Biochemist: The starting design is an antibody Fv against the bacterial transcriptional regulator BolA.

Target: MSDQHAAGAPADREGVIQQRLAVLTPLRSELIDDSARHAGHEGARGGGAHYRLLIVSPAFVGHSRVARHRMVHDALGDLMRSAIHALSIKALTPDEAASTSAVNS

Starting Fv: VH: QVQLVQSGAEVKKPGASVKVSCKASGYTFTGATLHWVRQAPGQGLEWMGYIFPGYGKTKYNEKFKGKATMTSDTSASTAYMELSSLRSDDTAVYYCARYDVPPFSFDYWGQGTTVTVSS VL: DIVMTQSPSTLSASVGDRVTITCKASQSISSHLAWYQQKPGKAPKLLISDASTLRSGVPSRFSGSGSGTEFTLTISSLQPDDFATYFCQQHLFLPLTFGQGTKLEIK

Computed backbone of the complex, before any changes:
């Protein structure tokens, strides 16, 4: 069984995504389902949702933006090929998140 | 030169509490999570949870919620784990370990603290 | 929780032997697996991360392989210093979980 069935599918997807991200030991992990903004362009065929992720973790200290994105993709694994159609990532260290000049993706 | 040095062995009676310490050196204490892992006699390793020092964030294995309380003192670069309402099956060696990401594993461990609970 | 099952529980071997320890996961964990060595009275030591990446300073006779649900740790030519218990650990989900251990006895 690859995915859950059933009622509450968006909340169930978000729950599984957050469970995968937990190994990054985040202070914050905020996931926004942005799929509705893309529904008018067609193409919500095949499943998978558009998400925007803000994740703050000490795990990102000493890693480049590219490396942090890879860490997130690795943690999500097969979800990037099934439940997630598109993912926009802002991956910050705790110090970066405390700053008003936090880096954007 | 990363080191994690734990407090000494403890012998306790059922119903008591114990507080194990883990003093860190050789890295930025607030830059990594510190995890606790127990090893009961004749059993394997069991992840108990972590603390993110300086930020107050903890995550517990559900099995140990209500049993373990993890805290830290950043001025002393020291993490603590308190076990409450001790029972004989809490007898184990308790390790602190630094979690490195990547590769999502424990690269440095304390020497372990033996807690023995007997009547 | 992801259950990690190791085999064998105990292995006796001679210096120079090639030994293989198996770790099975109760569900696919891709390559999210580490191997540790623990000598008597000592804390575990990380040997291999992400199934096959050898940690710096670990002898090259150690290697790891596998993905999905089945993983192996191999020691190509056993040395006296390799007497220890070996644990696998998954890092796909919290709680992090370990195998029950394989005790390697040097004859």
């Amino acid at each position: 069984m690859s995915d859950q069935h059933a009622a509450g599918a968006p909340a169930d997807r978000e729950g599984v995504i957050q469970q995968r991200l937990a190994v990054l030991t985040p202070l914050r992990s905020e996931l926004i389902d942005d799929s509705a903004r893309h529904a008018g362009h067609e193409g919500a065929r095949g499943g998978g949702a558009h998400y925007r992720l803000l994740i703050v973790s000490p795990a990102f200290v000493g890693h480049s933006r590219v490396a942090r994105h890879r860490m997130v993709h690795d943690a999500l694994g097969d979800l990037m090929r099934s439940a997630i159609h598109a993912l926009s990532i802002k991956a910050l260290t705790p110090d970066e998140a405390a700053s008003t000049s936090a880096v954007n993706s | 030169q990363v080191q994690l040095v734990q407090s000494g062995a403890e012998v306790k009676k059922p119903g008591a509490s114990v507080k194990v310490s883990c003093k860190a050196s050789g890295y930025t204490f607030t830059g990594a999570t510190l995890h606790w892992v127990r090893q009961a006699p004749g059993q394997g390793l069991e992840w108990m949870g972590y603390i993110f020092p300086g930020y107050g964030k903890t995550k517990y294995n559900e099995k140990f919620k209500g049993k373990a309380t993890m805290t830290s003192d950043t001025s002393a670069s020291t993490a603590y784990m308190e076990l409450s309402s001790l029972r004989s099956d809490d007898t184990a060696v308790y390790y602190c370990a630094r979690y490195d990401v990547p590769p999502f594993s424990f690269d440095y461990w304390g020497q372990g603290t033996t807690v023995t609970v007997s009547s | 929780d992801i259950v990690m099952t190791q085999s064998p529980s105990t292995l006796s071997a001679s210096v120079g032997d090639r030994v293989t320890i198996t770790c099975k996961a109760s569900q696919s964990i891709s390559s999210h697996l580490a191997w540790y060595q623990q000598k008597p009275g000592k804390a575990p030591k990380l040997l291999i991360s992400d199934a096959s990446t050898l940690r710096s300073g670990v002898p090259s006779r150690f290697s790891g392989s596998g993905s999905g649900t089945e993983f192996t740790l191999t020691i190509s030519s056993l040395q006296p210093d390799d007497f220890a218990t070996y644990f696998c650990q998954q890092h796909l989900f919290l709680p992090l979980t370990f195998g029950q251990g394989t005790k390697l006895e040097i004859k």

How does it sit on the target?

Structural biologist: Both the structures and the effects on binding come from computation, not experiment. Numbering runs sequentially along each chain; HC and LC mark the antibody's heavy and light chains, and unprefixed residues are BolA's.

HC Thr33, HC Tyr50 and HC Tyr99 gather around Thr25, while HC Phe52 and HC Tyr55 cover Leu27 and Pro94. HC Val101 and HC Pro102 meet His63 and Met71, and HC Phe104 rests on Val23 and Leu24. LC residues 92 to 94 line the helix from Gln19 to Val23, and LC His32 hydrogen-bonds to the Asp74 backbone.

Biochemist: Does HC Gly31→Asn/LC Ser31→Asn make the antibody stick better?

Structural biologist: Yes, predicted binding improves, and this mutant becomes the current lead. HC Gly31 only grazes Pro58, whereas asparagine supplies a side chain that reaches Val61. LC Asn31 brushes Asp74, where serine had no steady contact, and HC Lys57 gains a hydrogen bond to the Pro26 backbone. The added reach may help, though neither mutation can be credited alone.

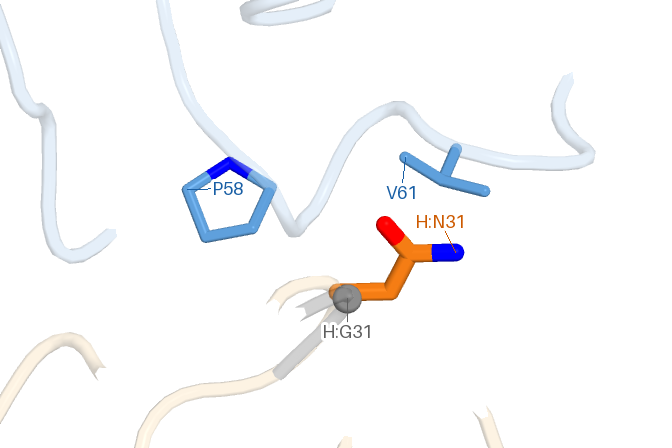
HC Gly31→Asn near Pro58 and Val61, with the old side chain gray, the new one orange and target residues blue. Here and below, any dashes link polar atoms that lie close in one sampled model; the text counts only contacts that most of the models share.

Biochemist: What would you expect from HC Thr30→Val/HC Phe52→Tyr?

Structural biologist: Expect stronger binding, probably, so both join the current lead. HC residue 30 skims Pro58 either way. HC Tyr52 gives up Pro94 but stays against Leu27 and Pro58, adding hydrogen bonds to Ser57 and to Thr25's side chain and backbone. Its hydroxyl plausibly satisfies polar groups bordering this hydrophobic patch, although the two mutations are not separated.

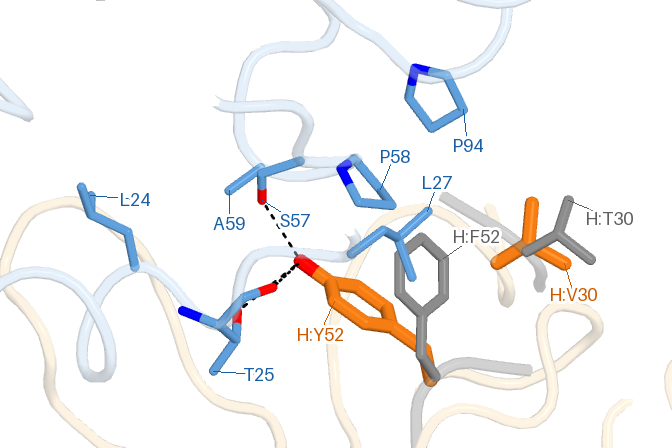
HC Thr30→Val/HC Phe52→Tyr with BolA Thr25, Leu27, Ser57 and Pro58.

Biochemist: Explain briefly how HC Tyr52→Trp/HC Val101→Asp changes binding.

Structural biologist: It erodes predicted binding severely, and the current lead stays. No reliable pose emerges, so any reason is inference. Tryptophan is bulkier and lacks the hydroxyl, while aspartate puts a charge where valine lay against nonpolar Ala59 and Met71. Either could be responsible.

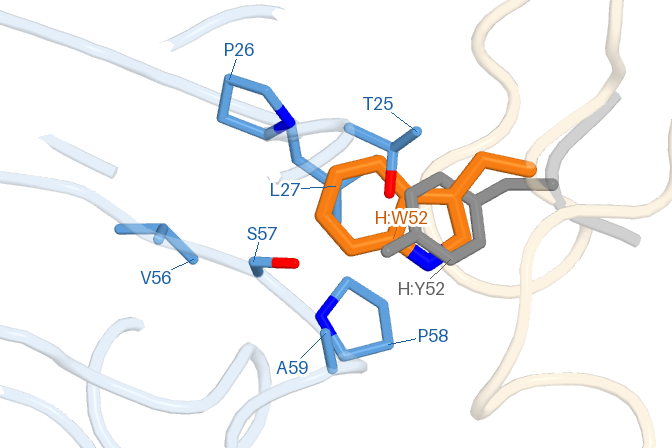
HC Tyr52→Trp laid onto the current lead's pose, near BolA Thr25, Leu27 and Pro58.

Biochemist: How does LC His32→Tyr stack up against the current lead?

Structural biologist: Far behind it in the predictions. Histidine hydrogen-bonds to the Asp74 backbone, and with tyrosine the antibody cannot be placed with confidence. Since this is the only mutation, the site seems to depend on histidine's size or bonding geometry.

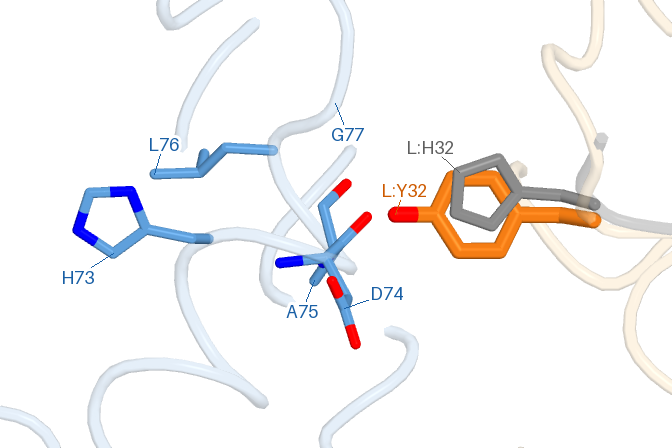
LC His32→Tyr overlaid on the current lead's pose, near BolA His73, Asp74 and Ala75.

Biochemist: Evaluate the effect of LC Phe93→Leu on affinity.

Structural biologist: Predicted affinity increases, and the mutation enters the current lead. Both side chains lie against Gln19 and Arg20, so the contacts don't explain the gain. The smaller leucine may simply fit those long polar side chains more comfortably.

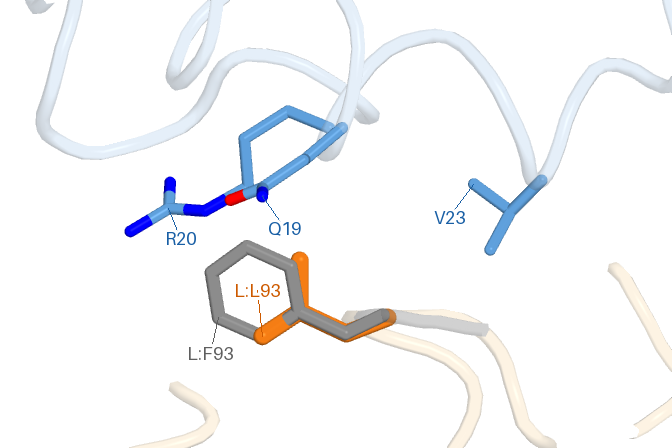
LC Phe93→Leu beside BolA Gln19, Arg20 and Val23.

Biochemist: Does HC Tyr50→Arg/LC Leu94→Ile give a tighter hold?

Structural biologist: No, modelled binding is much worse, with no trustworthy pose. Arginine brings a flexible, charged side chain where a ring rested on Thr25, and isoleucine shifts the branching against Ala22 and Val23. The arginine is the more drastic change, but this pair alone cannot assign blame.

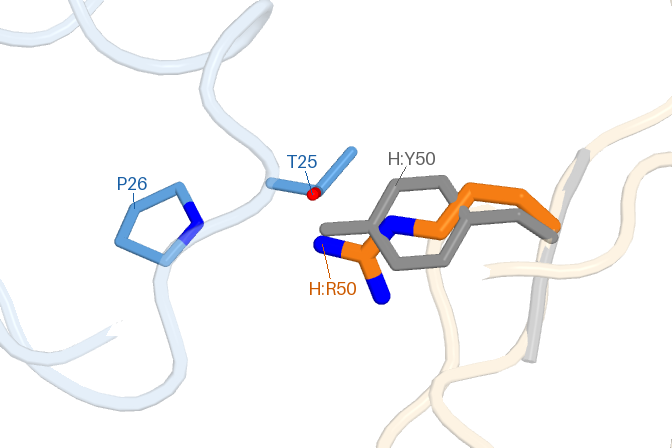
HC Tyr50→Arg laid onto the current lead's pose, beside BolA Thr25 and Pro26.

Biochemist: What would you expect with HC Tyr52→Ser/LC Leu94→Ile?

Structural biologist: Expect roughly unchanged binding, so the current lead stands. Serine loses tyrosine's hydrogen bonds and only skims its patch, perhaps offset by HC Lys57 bonding to the Pro26 backbone. LC Ile94 still covers Ala22 and Val23, which points toward arginine as the previous mutant's problem.

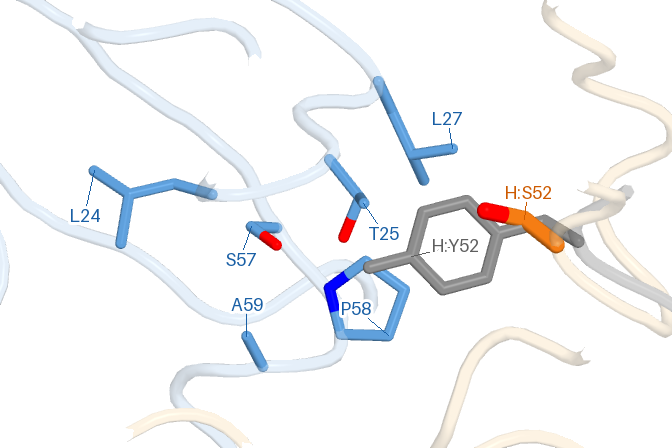
HC Tyr52→Ser with BolA Thr25, Leu27, Ser57 and Pro58.

Biochemist: What does HC Phe104→Leu/LC Leu94→Asn do to binding?

Structural biologist: It sharply erodes computed binding and leaves the pose uncertain. Both original residues touch Val23, with HC Phe104 also on Leu24 and LC Leu94 on Ala22. Shrinking one and making the other polar may weaken the hydrophobic cover over this helix.

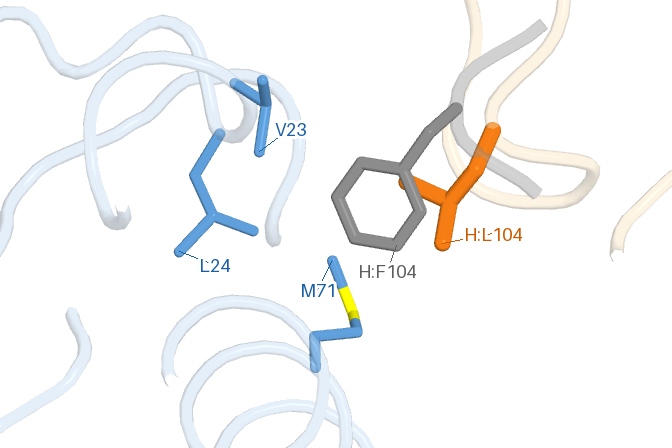
HC Phe104→Leu overlaid on the current lead's pose, near BolA Val23, Leu24 and Met71.

Biochemist: How does HC Tyr52→Leu/HC Tyr99→His compare with the current lead?

Structural biologist: Roughly level in predicted binding, so it isn't adopted. Leucine keeps Leu27 and Pro58 without tyrosine's hydrogen bonds. Histidine keeps the bond to the Val23 backbone but loses the packing. New hydrogen bonds may compensate, from HC Thr33 to Thr25 and from HC Lys57 to the Pro26 and Leu27 backbones.

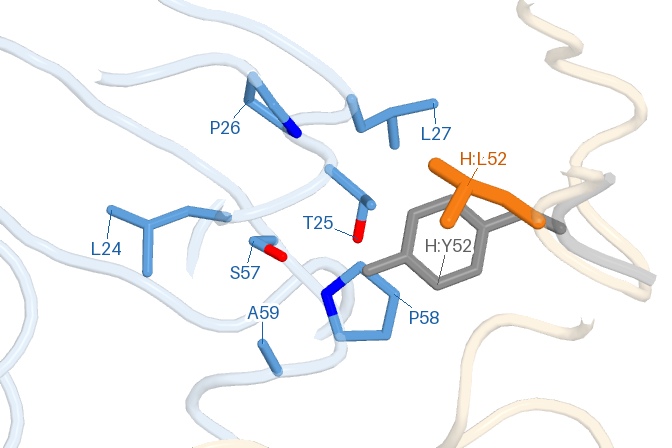
HC Tyr52→Leu among BolA Thr25, Leu27 and Pro58.

Biochemist: Assess what HC Pro102→Ala/HC Phe104→Lys does to affinity.

Structural biologist: No discernible effect is predicted, and neither is kept. Alanine gives up His63 and scarcely reaches Met71. Lysine loses Leu24 but stays on Val23 and forms a salt bridge with Asp74, while HC Val101 picks up Leu24. The gains and losses may cancel.

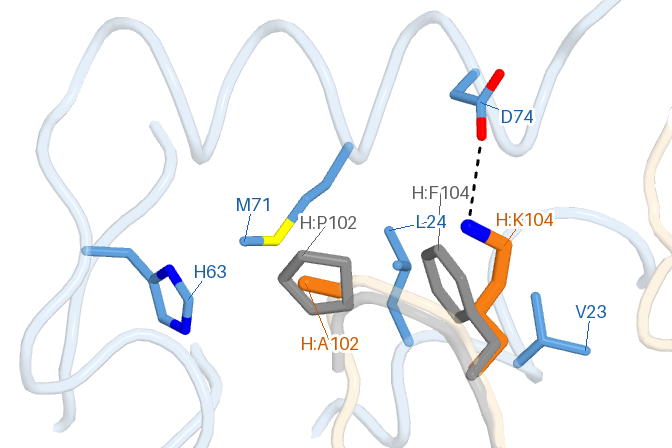
HC Pro102→Ala/HC Phe104→Lys with BolA Val23, His63, Met71 and Asp74.

Biochemist: Would HC Tyr52→Phe/LC His32→Ile make it stick better?

Structural biologist: No, predicted binding is far worse. Phenylalanine retains Leu27 and Pro58 but cannot hydrogen-bond to Thr25 or Ser57, and isoleucine loses the bond to the Asp74 backbone. Other mutants shed the HC Tyr52 bonds at little cost, so I suspect the histidine loss, though it isn't isolated here.

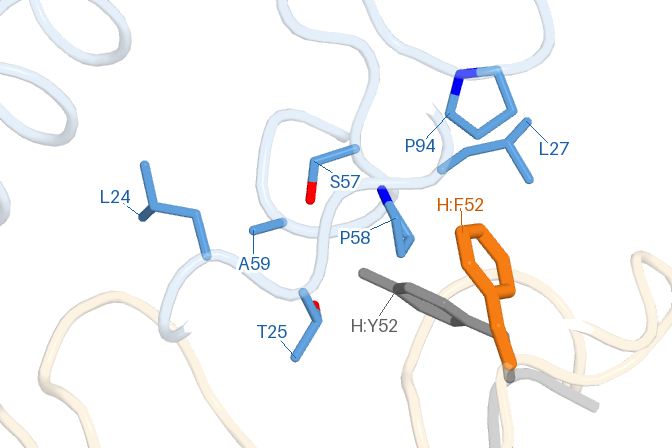
HC Tyr52→Phe beside BolA Thr25, Leu27, Ser57 and Pro58.

Biochemist: What should I expect from HC Val30→Met/HC Asn31→Ser?

Structural biologist: Expect weaker binding, likely. Methionine, like valine, merely brushes Pro58. The shorter serine lets go of Val61, and HC Tyr52 loses its bond to the Thr25 backbone. Those losses may outweigh a bond gained between HC Lys57 and the Pro26 backbone.

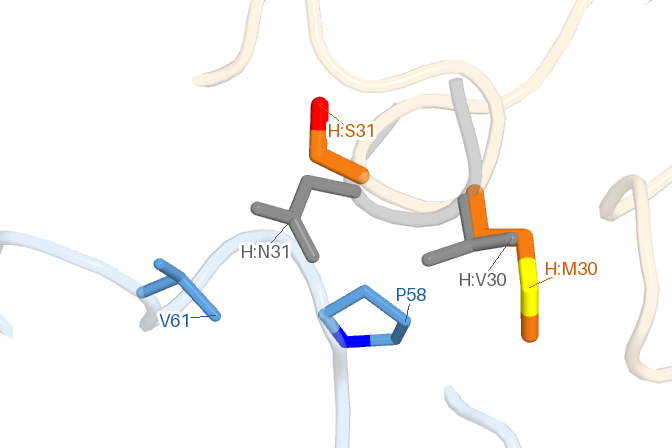
HC Val30→Met/HC Asn31→Ser near BolA Pro58 and Val61.

Biochemist: Briefly, how does HC Tyr55→Glu/HC Tyr99→Phe change binding?

Structural biologist: It leaves modelled binding about as is, and the current lead holds. Glutamate keeps Leu27 but drops Pro58 and Pro94. Phenylalanine keeps Thr25 but has no hydroxyl for the Val23 backbone. HC Tyr52 also trades Thr25 for Pro94, and new HC Lys57 bonds to the Pro26 and Leu27 backbones may make up the difference.

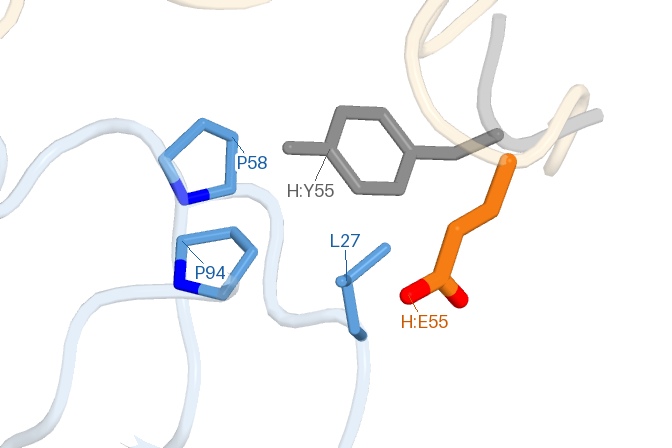
HC Tyr55→Glu with BolA Leu27, Pro58 and Pro94.

Biochemist: Where does HC Pro102→Asn/LC Leu92→Gln stand against the current lead?

Structural biologist: About level by prediction, so it isn't carried forward. Asparagine keeps Met71 but loses His63, glutamine lies against Arg20 as leucine did, and HC Val101 gains Leu24. Both positions appear to accept a neutral polar side chain.

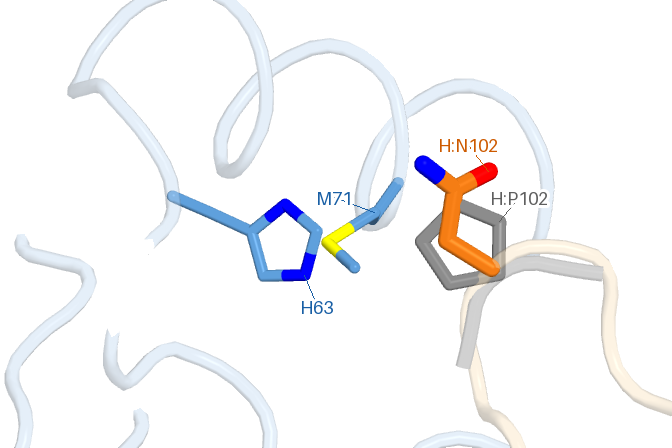
HC Pro102→Asn beside BolA His63 and Met71.

Biochemist: Evaluate the affinity of HC Asn31→Ser/HC Phe104→Leu.

Structural biologist: Computed affinity shows no discernible change, and the current lead remains. Serine loses Val61, while leucine holds Val23 but not Leu24. Their tolerance here suggests that the earlier setbacks involving them owe more to their partners, HC Met30 and LC Asn94, or to those particular combinations.

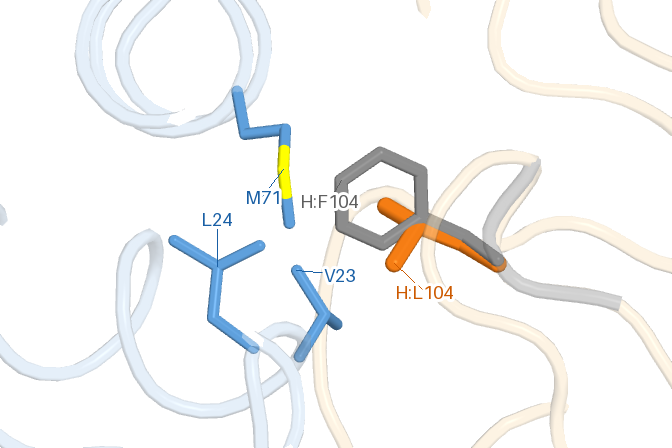
HC Phe104→Leu with BolA Val23, Leu24 and Met71.

Biochemist: Does HC Tyr52→Asp alone improve the grip?

Structural biologist: No, predicted binding falls steeply, and no dependable pose remains. Mutants carrying serine or leucine here hold level, so losing tyrosine's ring and hydrogen bonds seems insufficient to explain it. More likely, burying a negative charge beside Leu27 and Pro58 is costly.

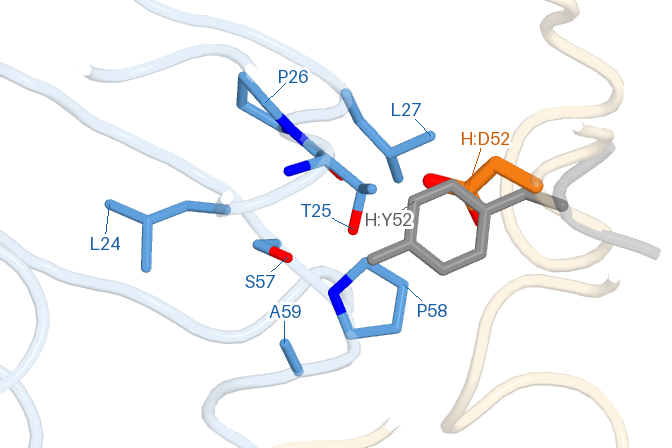
HC Tyr52→Asp laid onto the current lead's pose, near BolA Thr25, Leu27 and Pro58.

Biochemist: What would you expect if HC Asn31→Leu/HC Pro102→Phe were applied?

Structural biologist: Expect weaker binding, likely. Leucine still meets Val61, phenylalanine still meets His63 and Met71, and HC Val101 gains Leu24, so the contacts don't account for the drop. A bulky ring replacing rigid proline might disturb the loop, but that is conjecture.

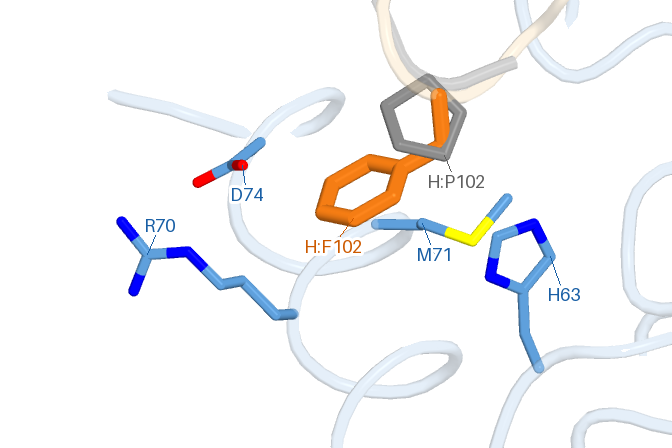
HC Pro102→Phe near BolA His63, Arg70, Met71 and Asp74.

Biochemist: Which design comes out best overall?

Structural biologist: The one carrying HC Thr30→Val/HC Gly31→Asn/HC Phe52→Tyr/LC Ser31→Asn/LC Phe93→Leu. It is predicted to bind far better than the start, with a confidently modelled interface.

Its sequence: VH: QVQLVQSGAEVKKPGASVKVSCKASGYTFVNATLHWVRQAPGQGLEWMGYIYPGYGKTKYNEKFKGKATMTSDTSASTAYMELSSLRSDDTAVYYCARYDVPPFSFDYWGQGTTVTVSS VL: DIVMTQSPSTLSASVGDRVTITCKASQSISNHLAWYQQKPGKAPKLLISDASTLRSGVPSRFSGSGSGTEFTLTISSLQPDDFATYFCQQHLLLPLTFGQGTKLEIK

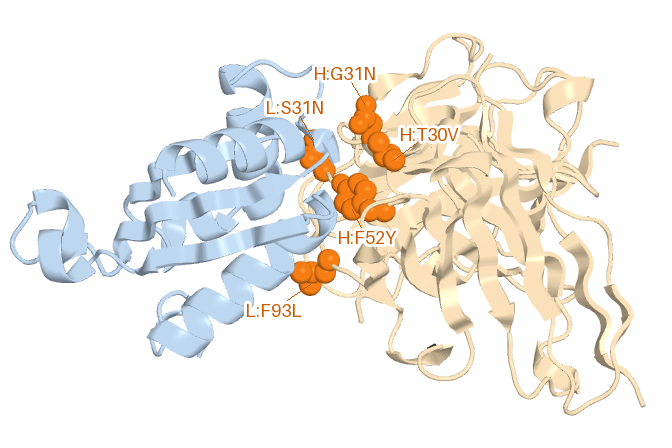
The whole final complex, with BolA pale blue, the antibody pale orange and side chains that differ from the start as orange spheres.

Biochemist: So what does BolA want from a binder?

Structural biologist: The predictions favor largely nonpolar cover over Ala22 to Leu27, Pro58 and Met71, supported by hydrogen bonds to exposed backbone. The clearest preferences are histidine at LC 32, facing Asp74, and leucine over phenylalanine at LC 93. At HC 52 they favor an uncharged residue: tyrosine offers both packing and hydrogen bonds, though serine and leucine hold level in paired mutants.

On evidence from pairs only, they favor keeping HC Val30 with HC Asn31, tyrosine at HC 50, and aliphatic side chains at HC 101 and LC 94. There is more latitude at HC 55, HC 99, HC 102, HC 104 and LC 92.

They disfavor aspartate at HC 52 and tyrosine at LC 32. Less certainly, they warn against isoleucine at LC 32, arginine at HC 50, aspartate at HC 101, asparagine at LC 94, and extra bulk at HC 30, HC 52 or HC 102. Charge appears acceptable in some places, as with lysine at HC 104, where Asp74 offers a partner.